# Mutating a nanobody against a Bacteroides glycosyltransferase

The target is a glycosyltransferase from Bacteroides, or possibly one domain of it: NKFSNVYPTIIFIGRLEPKKQLHNILTAIYLLKKRQVNLNCVFIGNGSDKELLMKKAQELKIDKQVWFYGACYDEKQIAQLIFNADLCLSPGNVGLTSIHALSFGTPVITHNNFSHQMPEFEAIIKGVNGDFFKENDIEDMVTTTKNWFQNHPDKNAELIAHCYKIIDSKYNPYYQISIIKQALKQC

The starting nanobody, numbered sequentially rather than by an antibody scheme: QVQLVESGGGLVQAGGSLRLSCAASRSSFIFNYMGWYRQAPGKQRELVADITKRGRTNYADSVKGRFTIARDNAKNTAYLQMNSLKPEDTAVYYCNAIYLGGIITDLWGQGTQVTVSS

The predicted pose of the binder on its target:
């Protein structure tokens, strides 16, 4: 356990690149902390933004709430990290990360500009296994995230079941495993 | 340097009203968030209310229905209307303003005392 606190944990999995807008996750954690909503965040992956994000976390004095895990190729470890997280937050396009998170019981929040999203956003059902905010709208992202945790103070069995349901019914497990393994090898 | 100037505090009887104002003294930008925190003796500073540039409000449970936050973006000023005041509302009230630029600017006022007598 990296964190010395018991705050809910946000996870992001993928390349740490500018198009993912991961700095907005840090801004959201900072703004929510001022509203007495404390969150941890774990970043799984590497990329050109990693050092910039680390510096921003230090500047915002939230570095003890943020874990830069690095790339992970161990499917069991990835599953544990995702399952132990309370929410997957993707400020940019979510892609395969949505399937990955839902497969291990973790709800997903991302932006609602669906013409920019890859088809996997369709696995997210607002109010059931995730939510959407207006693209490039930090105010809406912060509000959506805050409301999520108010309505889901913990990741209970019902929520986990909702995450699995869309995967079991619409996204074949063998196909999901294949896609996940391929994406992790490319990190 | 931008300063937040608070006004409107004072002494009031329980059940009364006060209106706090917070104006940014020299700002070329409109803050993304403006709001009020309070701190009573021996207690931690707590959020009372804040409001975004677009007018979305957020209130602490203890003040919902009694306090109203508003802002005037042209004047870079936030207002807190405090109605039905209770002795437990007694505290120093601090204005806070946040600008989300390349570097986040997070400013605090000096605080204004609100005292609610029974």

None of these binders has been made or tested; all structures and binding effects are predictions.

## Leucine 100 to glycine

What happens when the binder's CDR3 loses a side chain, leucine 100 to glycine?

Result: Predicted binding is far weaker, and the starting design remains the template. Leu100 rests against the target's Thr27, Leu31 and Ile138, and without it the binder cannot be placed reliably. Glycine probably leaves this largely nonpolar patch uncovered and may also loosen the loop.

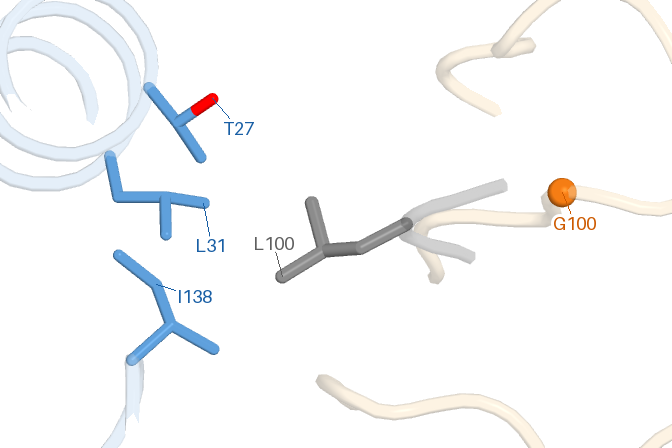
Leucine 100 to glycine, overlaid on the template's pose, with the old side chain gray, the new residue orange, and target Thr27, Leu31 and Ile138 blue. These views use one predicted model apiece and draw its polar contacts as dashes; the text counts only contacts that most of the models share.

## Tyrosine 33 to arginine

How does the binder fare with tyrosine 33 to arginine, in CDR1?

Result: This is a large predicted loss. The tyrosine ring lies against target Leu31 and Arg35, whereas the variant has no dependable pose. Arginine gives up the aromatic surface and would bring a positive charge near Arg35, and either could hurt.

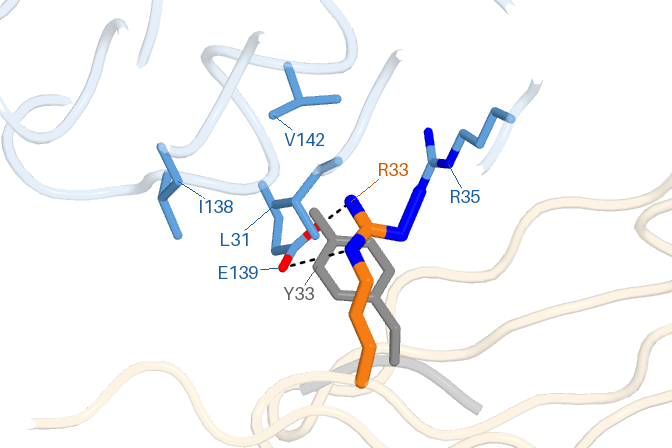
Tyrosine 33 to arginine, among target Leu31, Arg35, Ile138, Glu139 and Val142.

## Tyrosine 33 to alanine

What about a small, neutral replacement, tyrosine 33 to alanine?

Result: The variant is far inferior by the score, and its placement is again uncertain. Alanine adds no charge, so the simplest reading of both variants is that the tyrosine's fit against target Leu31 and Arg35 matters in itself.

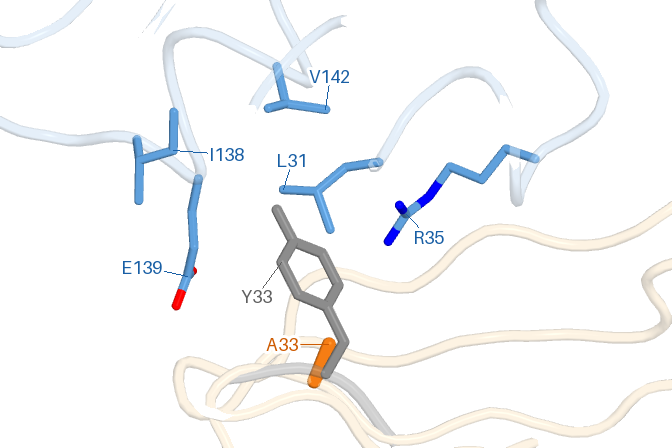
Tyrosine 33 to alanine, overlaid on the template's pose near target Leu31, Arg35 and Glu139.

## Mutations at 32, 54, 58 and 100

What comes of combining asparagine 32 to alanine, arginine 54 to leucine, asparagine 58 to arginine and leucine 100 to threonine?

Result: By the model, this variant is much less likely to bind. In the template, Arg54 forms a salt bridge with target Asp137, Asn58 hydrogen-bonds to target Lys146, Leu100 covers the nonpolar patch, and Asn32 only grazes target Glu139. No trustworthy pose emerges for the variant. A lost charge pair, arginine near a lysine and a smaller residue at 100 are all plausible causes.

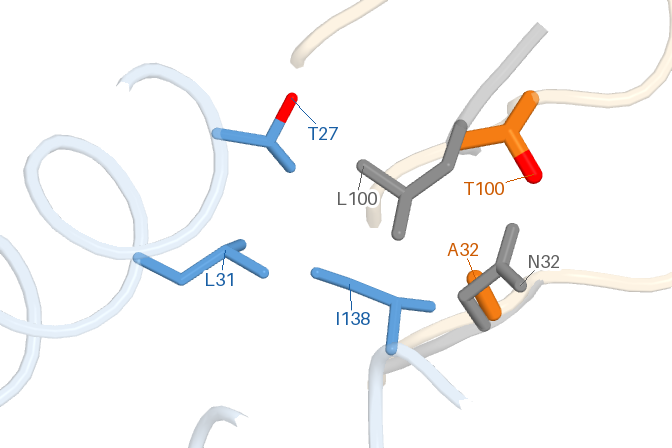
Leucine 100 to threonine and asparagine 32 to alanine, overlaid on the template's pose with target Thr27, Leu31 and Ile138.

## Threonine 52 to arginine

What does threonine 52 to arginine do in the binder's CDR2?

Result: A much weaker binder is expected. Thr52 touches and hydrogen-bonds to target Glu139, and with arginine the model settles on no clear arrangement. Although arginine could pair with glutamate, it may be too long here, or be repelled by the target's nearby Arg35.

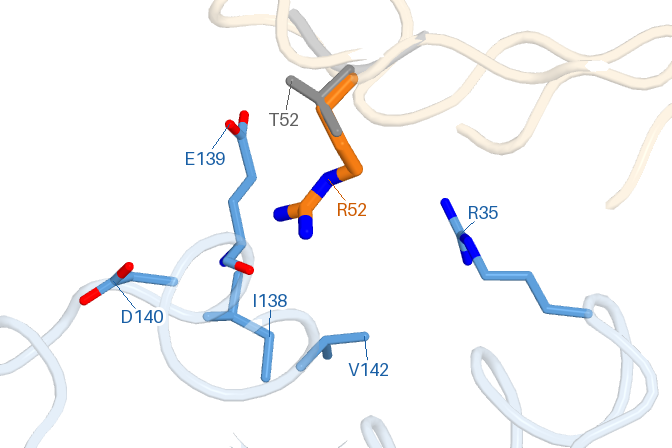
Threonine 52 to arginine, overlaid on the template's pose beside target Arg35, Glu139 and Asp140.

## Isoleucine 98 to valine

Does trimming a CDR3 side chain, isoleucine 98 to valine, make a difference?

Result: Predicted binding is essentially unchanged, and the template is kept. Ile98 contacts target Leu31 and Lys34, while valine retains only Lys34. Elsewhere, binder Asn58 comes against target Arg35. The extra carbon appears dispensable.

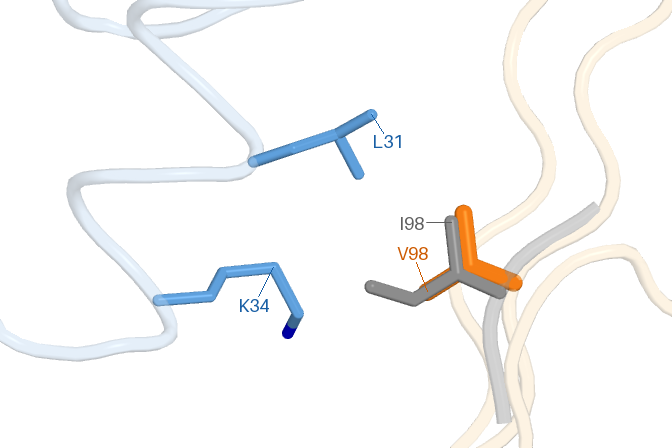
Isoleucine 98 to valine, with target Leu31 and Lys34.

## Aspartate 106 to asparagine

What follows from neutralizing a CDR3 charge, aspartate 106 to asparagine?

Result: Predicted binding is weaker. Asp106 hydrogen-bonds to target Tyr30 and forms a salt bridge with target Lys34. Asparagine makes no lasting contact, and the binder adopts a different pose. Since the two side chains are nearly the same size, the negative charge is probably what secures this spot.

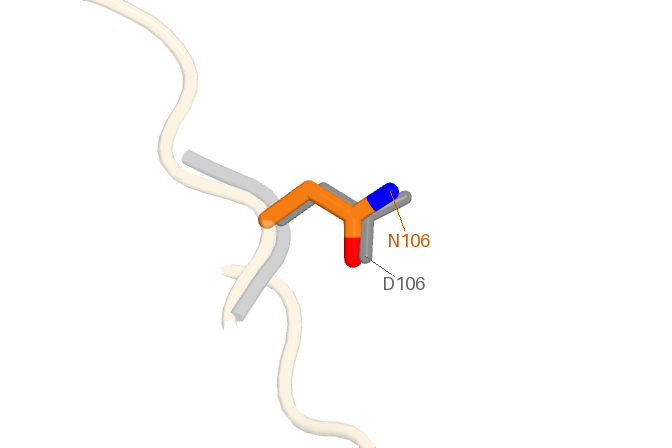
Aspartate 106 to asparagine, with the old binder laid onto the new pose and no target residue near enough to draw.

## Lysine 53 to serine

How does the binder respond to lysine 53 to serine, in CDR2?

Result: It is a predicted gain, and the variant becomes the template. Lysine hardly meets target Glu139, whereas serine hydrogen-bonds to it through both backbone and side chain. Binder Asn32 also closes in on Glu139 as Thr52 eases away. A short hydroxyl group seems better placed for this glutamate than a long, flexible side chain of opposite charge.

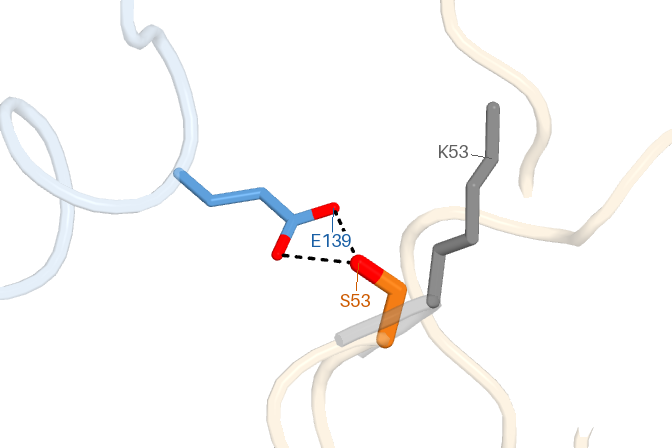
Lysine 53 to serine, beside target Glu139.

## Threonine 52 to methionine

With Ser53 in place, what is the effect of threonine 52 to methionine?

Result: The variant is inferior by the score. Methionine presses against target Arg35 and Glu139, which threonine only brushes, and binder Asn96 gains a hydrogen bond to target Lys34. However, Asn58 loses its bond to target Lys146, and Leu100 parts from target Leu31. As with arginine, bulk at 52 may disturb the wider fit.

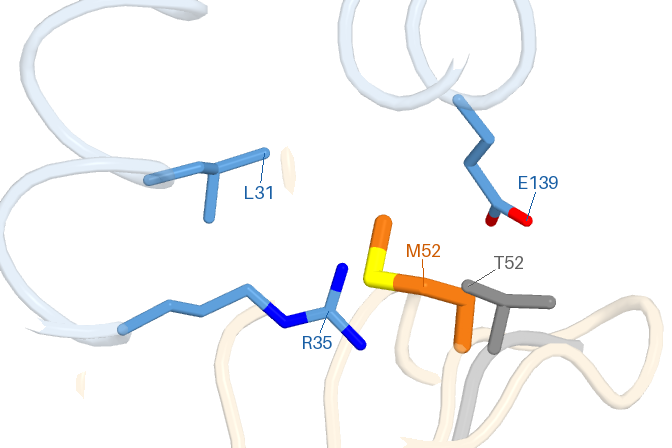
Threonine 52 to methionine, with target Leu31, Arg35 and Glu139.

## Mutations at 32, 50, 52 and 56

What if the binder takes asparagine 32 to valine, aspartate 50 to asparagine, threonine 52 to glutamine and arginine 56 to tyrosine?

Result: The predicted loss is large. The model cannot position this variant with confidence. The mutations remove the side chains behind Asn32's hydrogen bond to target Glu139 and the salt bridges from Asp50 to target Arg35 and Arg56 to target Asp140. They also enlarge residue 52, so no single cause can be picked out.

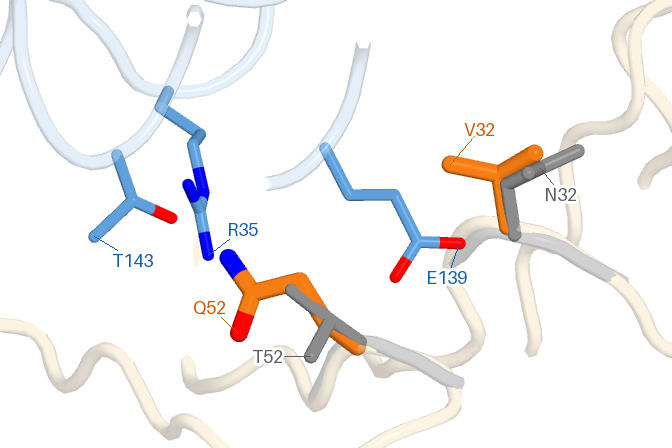
Asparagine 32 to valine and threonine 52 to glutamine, overlaid on the template's pose with target Arg35, Glu139 and Thr143.

## Isoleucine 104 to valine

How does isoleucine 104 to valine, in CDR3, compare with the template?

Result: The two are about level by the score, so the template stays. Valine keeps the contacts with target Tyr30 and Leu60 and gives up the one with Thr27, which apparently contributes little.

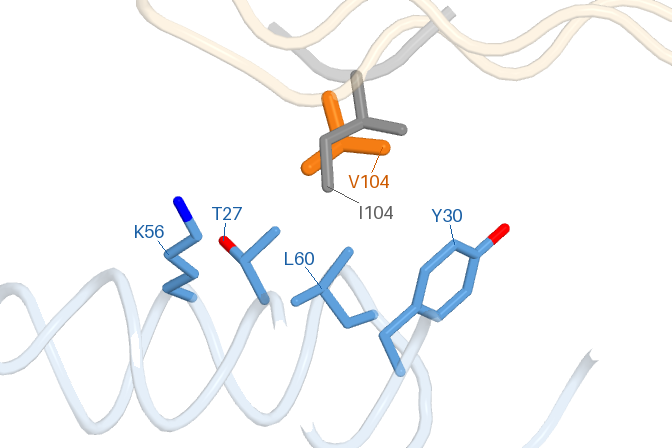
Isoleucine 104 to valine, among target Thr27, Tyr30, Lys56 and Leu60.

## Mutations at 54, 98, 103 and 104

What do arginine 54 to lysine, isoleucine 98 to valine, isoleucine 103 to glutamate and isoleucine 104 to valine do together?

Result: Predicted binding is stronger, and all four mutations enter the template. Lys54 preserves the salt bridge to target Asp137, Val104 still meets target Tyr30 and Leu60, and Val98 only skims target Leu31 and Lys34. Residue 103 has no persistent target contact before or after. Binder Asn96 gains a hydrogen bond to Lys34, while binder Tyr37 loses its bond to that residue's backbone. Each valine alone is about neutral, and the contacts do not explain the gain.

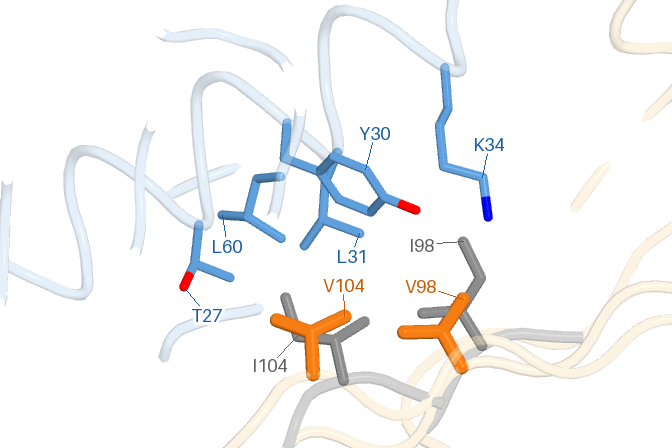
Isoleucine 104 to valine and isoleucine 98 to valine, with target Thr27, Tyr30, Leu31, Lys34 and Leu60.

## Mutations at 32, 53, 104 and 106

Where do asparagine 32 to valine, serine 53 to tyrosine, valine 104 to proline and aspartate 106 to asparagine leave the binder?

Result: It is far less likely to bind, by the model, and has no well-defined pose. The template uses Asn32 and Ser53 to hold target Glu139, Val104 to cover target Tyr30 and Leu60, and Asp106 to pair with target Lys34. Asparagine at 106 is already unfavorable alone; a bulky tyrosine and a backbone-constraining proline may add to the cost.

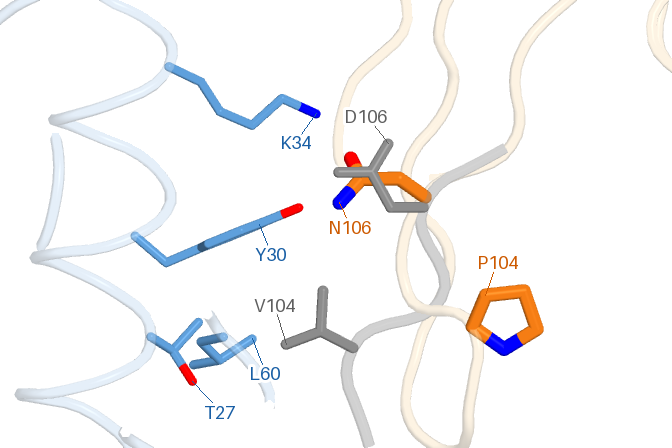
Valine 104 to proline and aspartate 106 to asparagine, overlaid on the template's pose with target Tyr30, Lys34 and Leu60.

## Mutations at 52, 58, 100 and 106

What is predicted for threonine 52 to isoleucine, asparagine 58 to threonine, leucine 100 to glutamate and aspartate 106 to glutamate?

Result: The combination is far inferior by the score. Its binding geometry is unresolved. Putting a charge where Leu100 meets the target's nonpolar patch is a likely liability. Yet the residues contacting target Glu139, Lys146, Tyr30 and Lys34 change too, so the blame cannot be assigned.

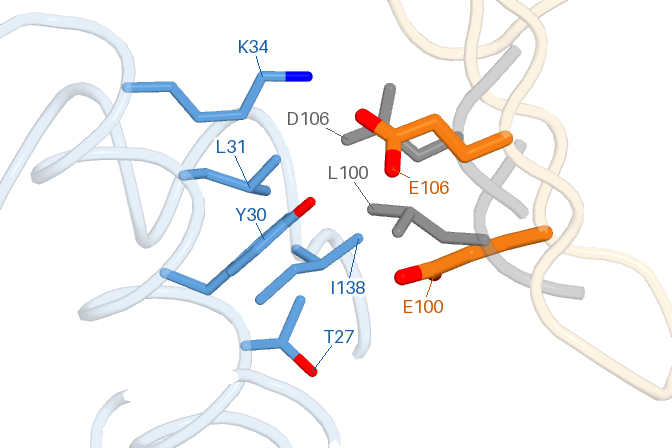
Leucine 100 to glutamate and aspartate 106 to glutamate, overlaid on the template's pose with target Tyr30, Leu31, Lys34 and Ile138.

## Arginine 56 to valine

What happens with arginine 56 to valine, in CDR2?

Result: The variant is expected to be a stronger binder and becomes the template. Arg56 by now only leans on target Thr143, with no salt bridge, and valine scarcely reaches that threonine. Meanwhile, binder Tyr37 regains its hydrogen bond to the backbone of target Lys34. The benefit may be indirect, with the shorter side chain letting the framework settle.

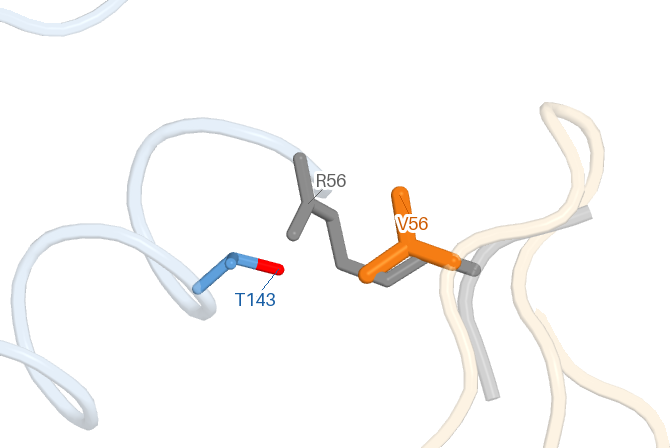
Arginine 56 to valine, near target Thr143.

## Mutations at 32, 56, 100 and 106

How do asparagine 32 to phenylalanine, valine 56 to histidine, leucine 100 to phenylalanine and aspartate 106 to glutamate play out?

Result: Predicted binding is much weaker, and the template stands. Phe100 makes no stable contact, while Phe32 takes up target Leu31 and Ile138 instead of bonding to Glu139 as asparagine does. Glu106 keeps the salt bridge to target Lys34 but not the bond to Tyr30. Binder Tyr33 loses touch with Glu139, and Ser53 loses its backbone bond there. New hydrogen bonds, from His56's backbone to target Arg35 and from Thr52 to Glu139, apparently do not compensate.

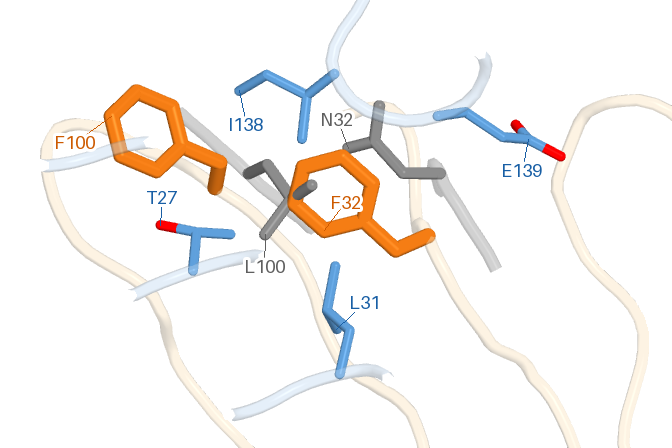
Leucine 100 to phenylalanine and asparagine 32 to phenylalanine, with target Thr27, Leu31, Ile138 and Glu139.

## What does this target want from a binder?

The best design, far superior to the start by the score, carries lysine 53 to serine, arginine 54 to lysine, arginine 56 to valine, isoleucine 98 to valine, isoleucine 103 to glutamate and isoleucine 104 to valine. Its interface is confidently predicted.

Its sequence: QVQLVESGGGLVQAGGSLRLSCAASRSSFIFNYMGWYRQAPGKQRELVADITSKGVTNYADSVKGRFTIARDNAKNTAYLQMNSLKPEDTAVYYCNAVYLGGEVTDLWGQGTQVTVSS

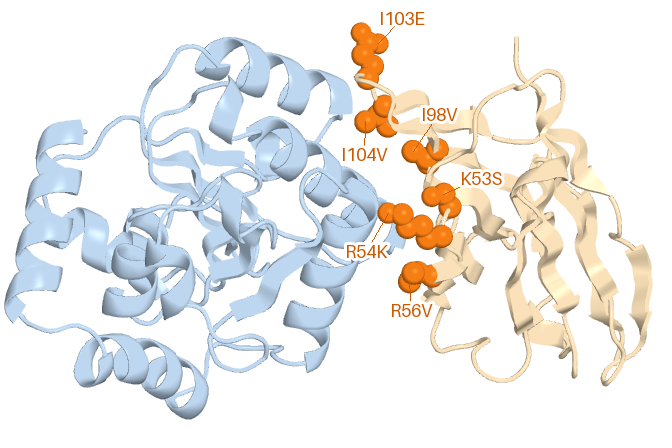
The final complex, with the target pale blue, the binder pale orange and side chains that differ from the start as orange spheres.

The predictions favor a binder with aromatic Tyr33 against target Leu31, Arg35 and Glu139, and aliphatic Leu100 over target Thr27, Leu31 and Ile138. Valine suffices at 98 and 104.

Around that core, they favor complementary charges: binder Asp106 for target Lys34, Asp50 for Arg35, and a basic residue at 54 for Asp137, though only the first is examined alone. Small polar side chains at binder positions 53 and 32 suit target Glu139, and Asn58 suits target Lys146. Binder Tyr37 and Asn96 also hold target Lys34, while framework Leu47 lies against Arg35.

They disfavor replacing the ring at 33, stripping the side chain from 100, neutralizing 106 or putting a long side chain at 52. At 53 and 56, short residues are preferred to the original long, positive ones.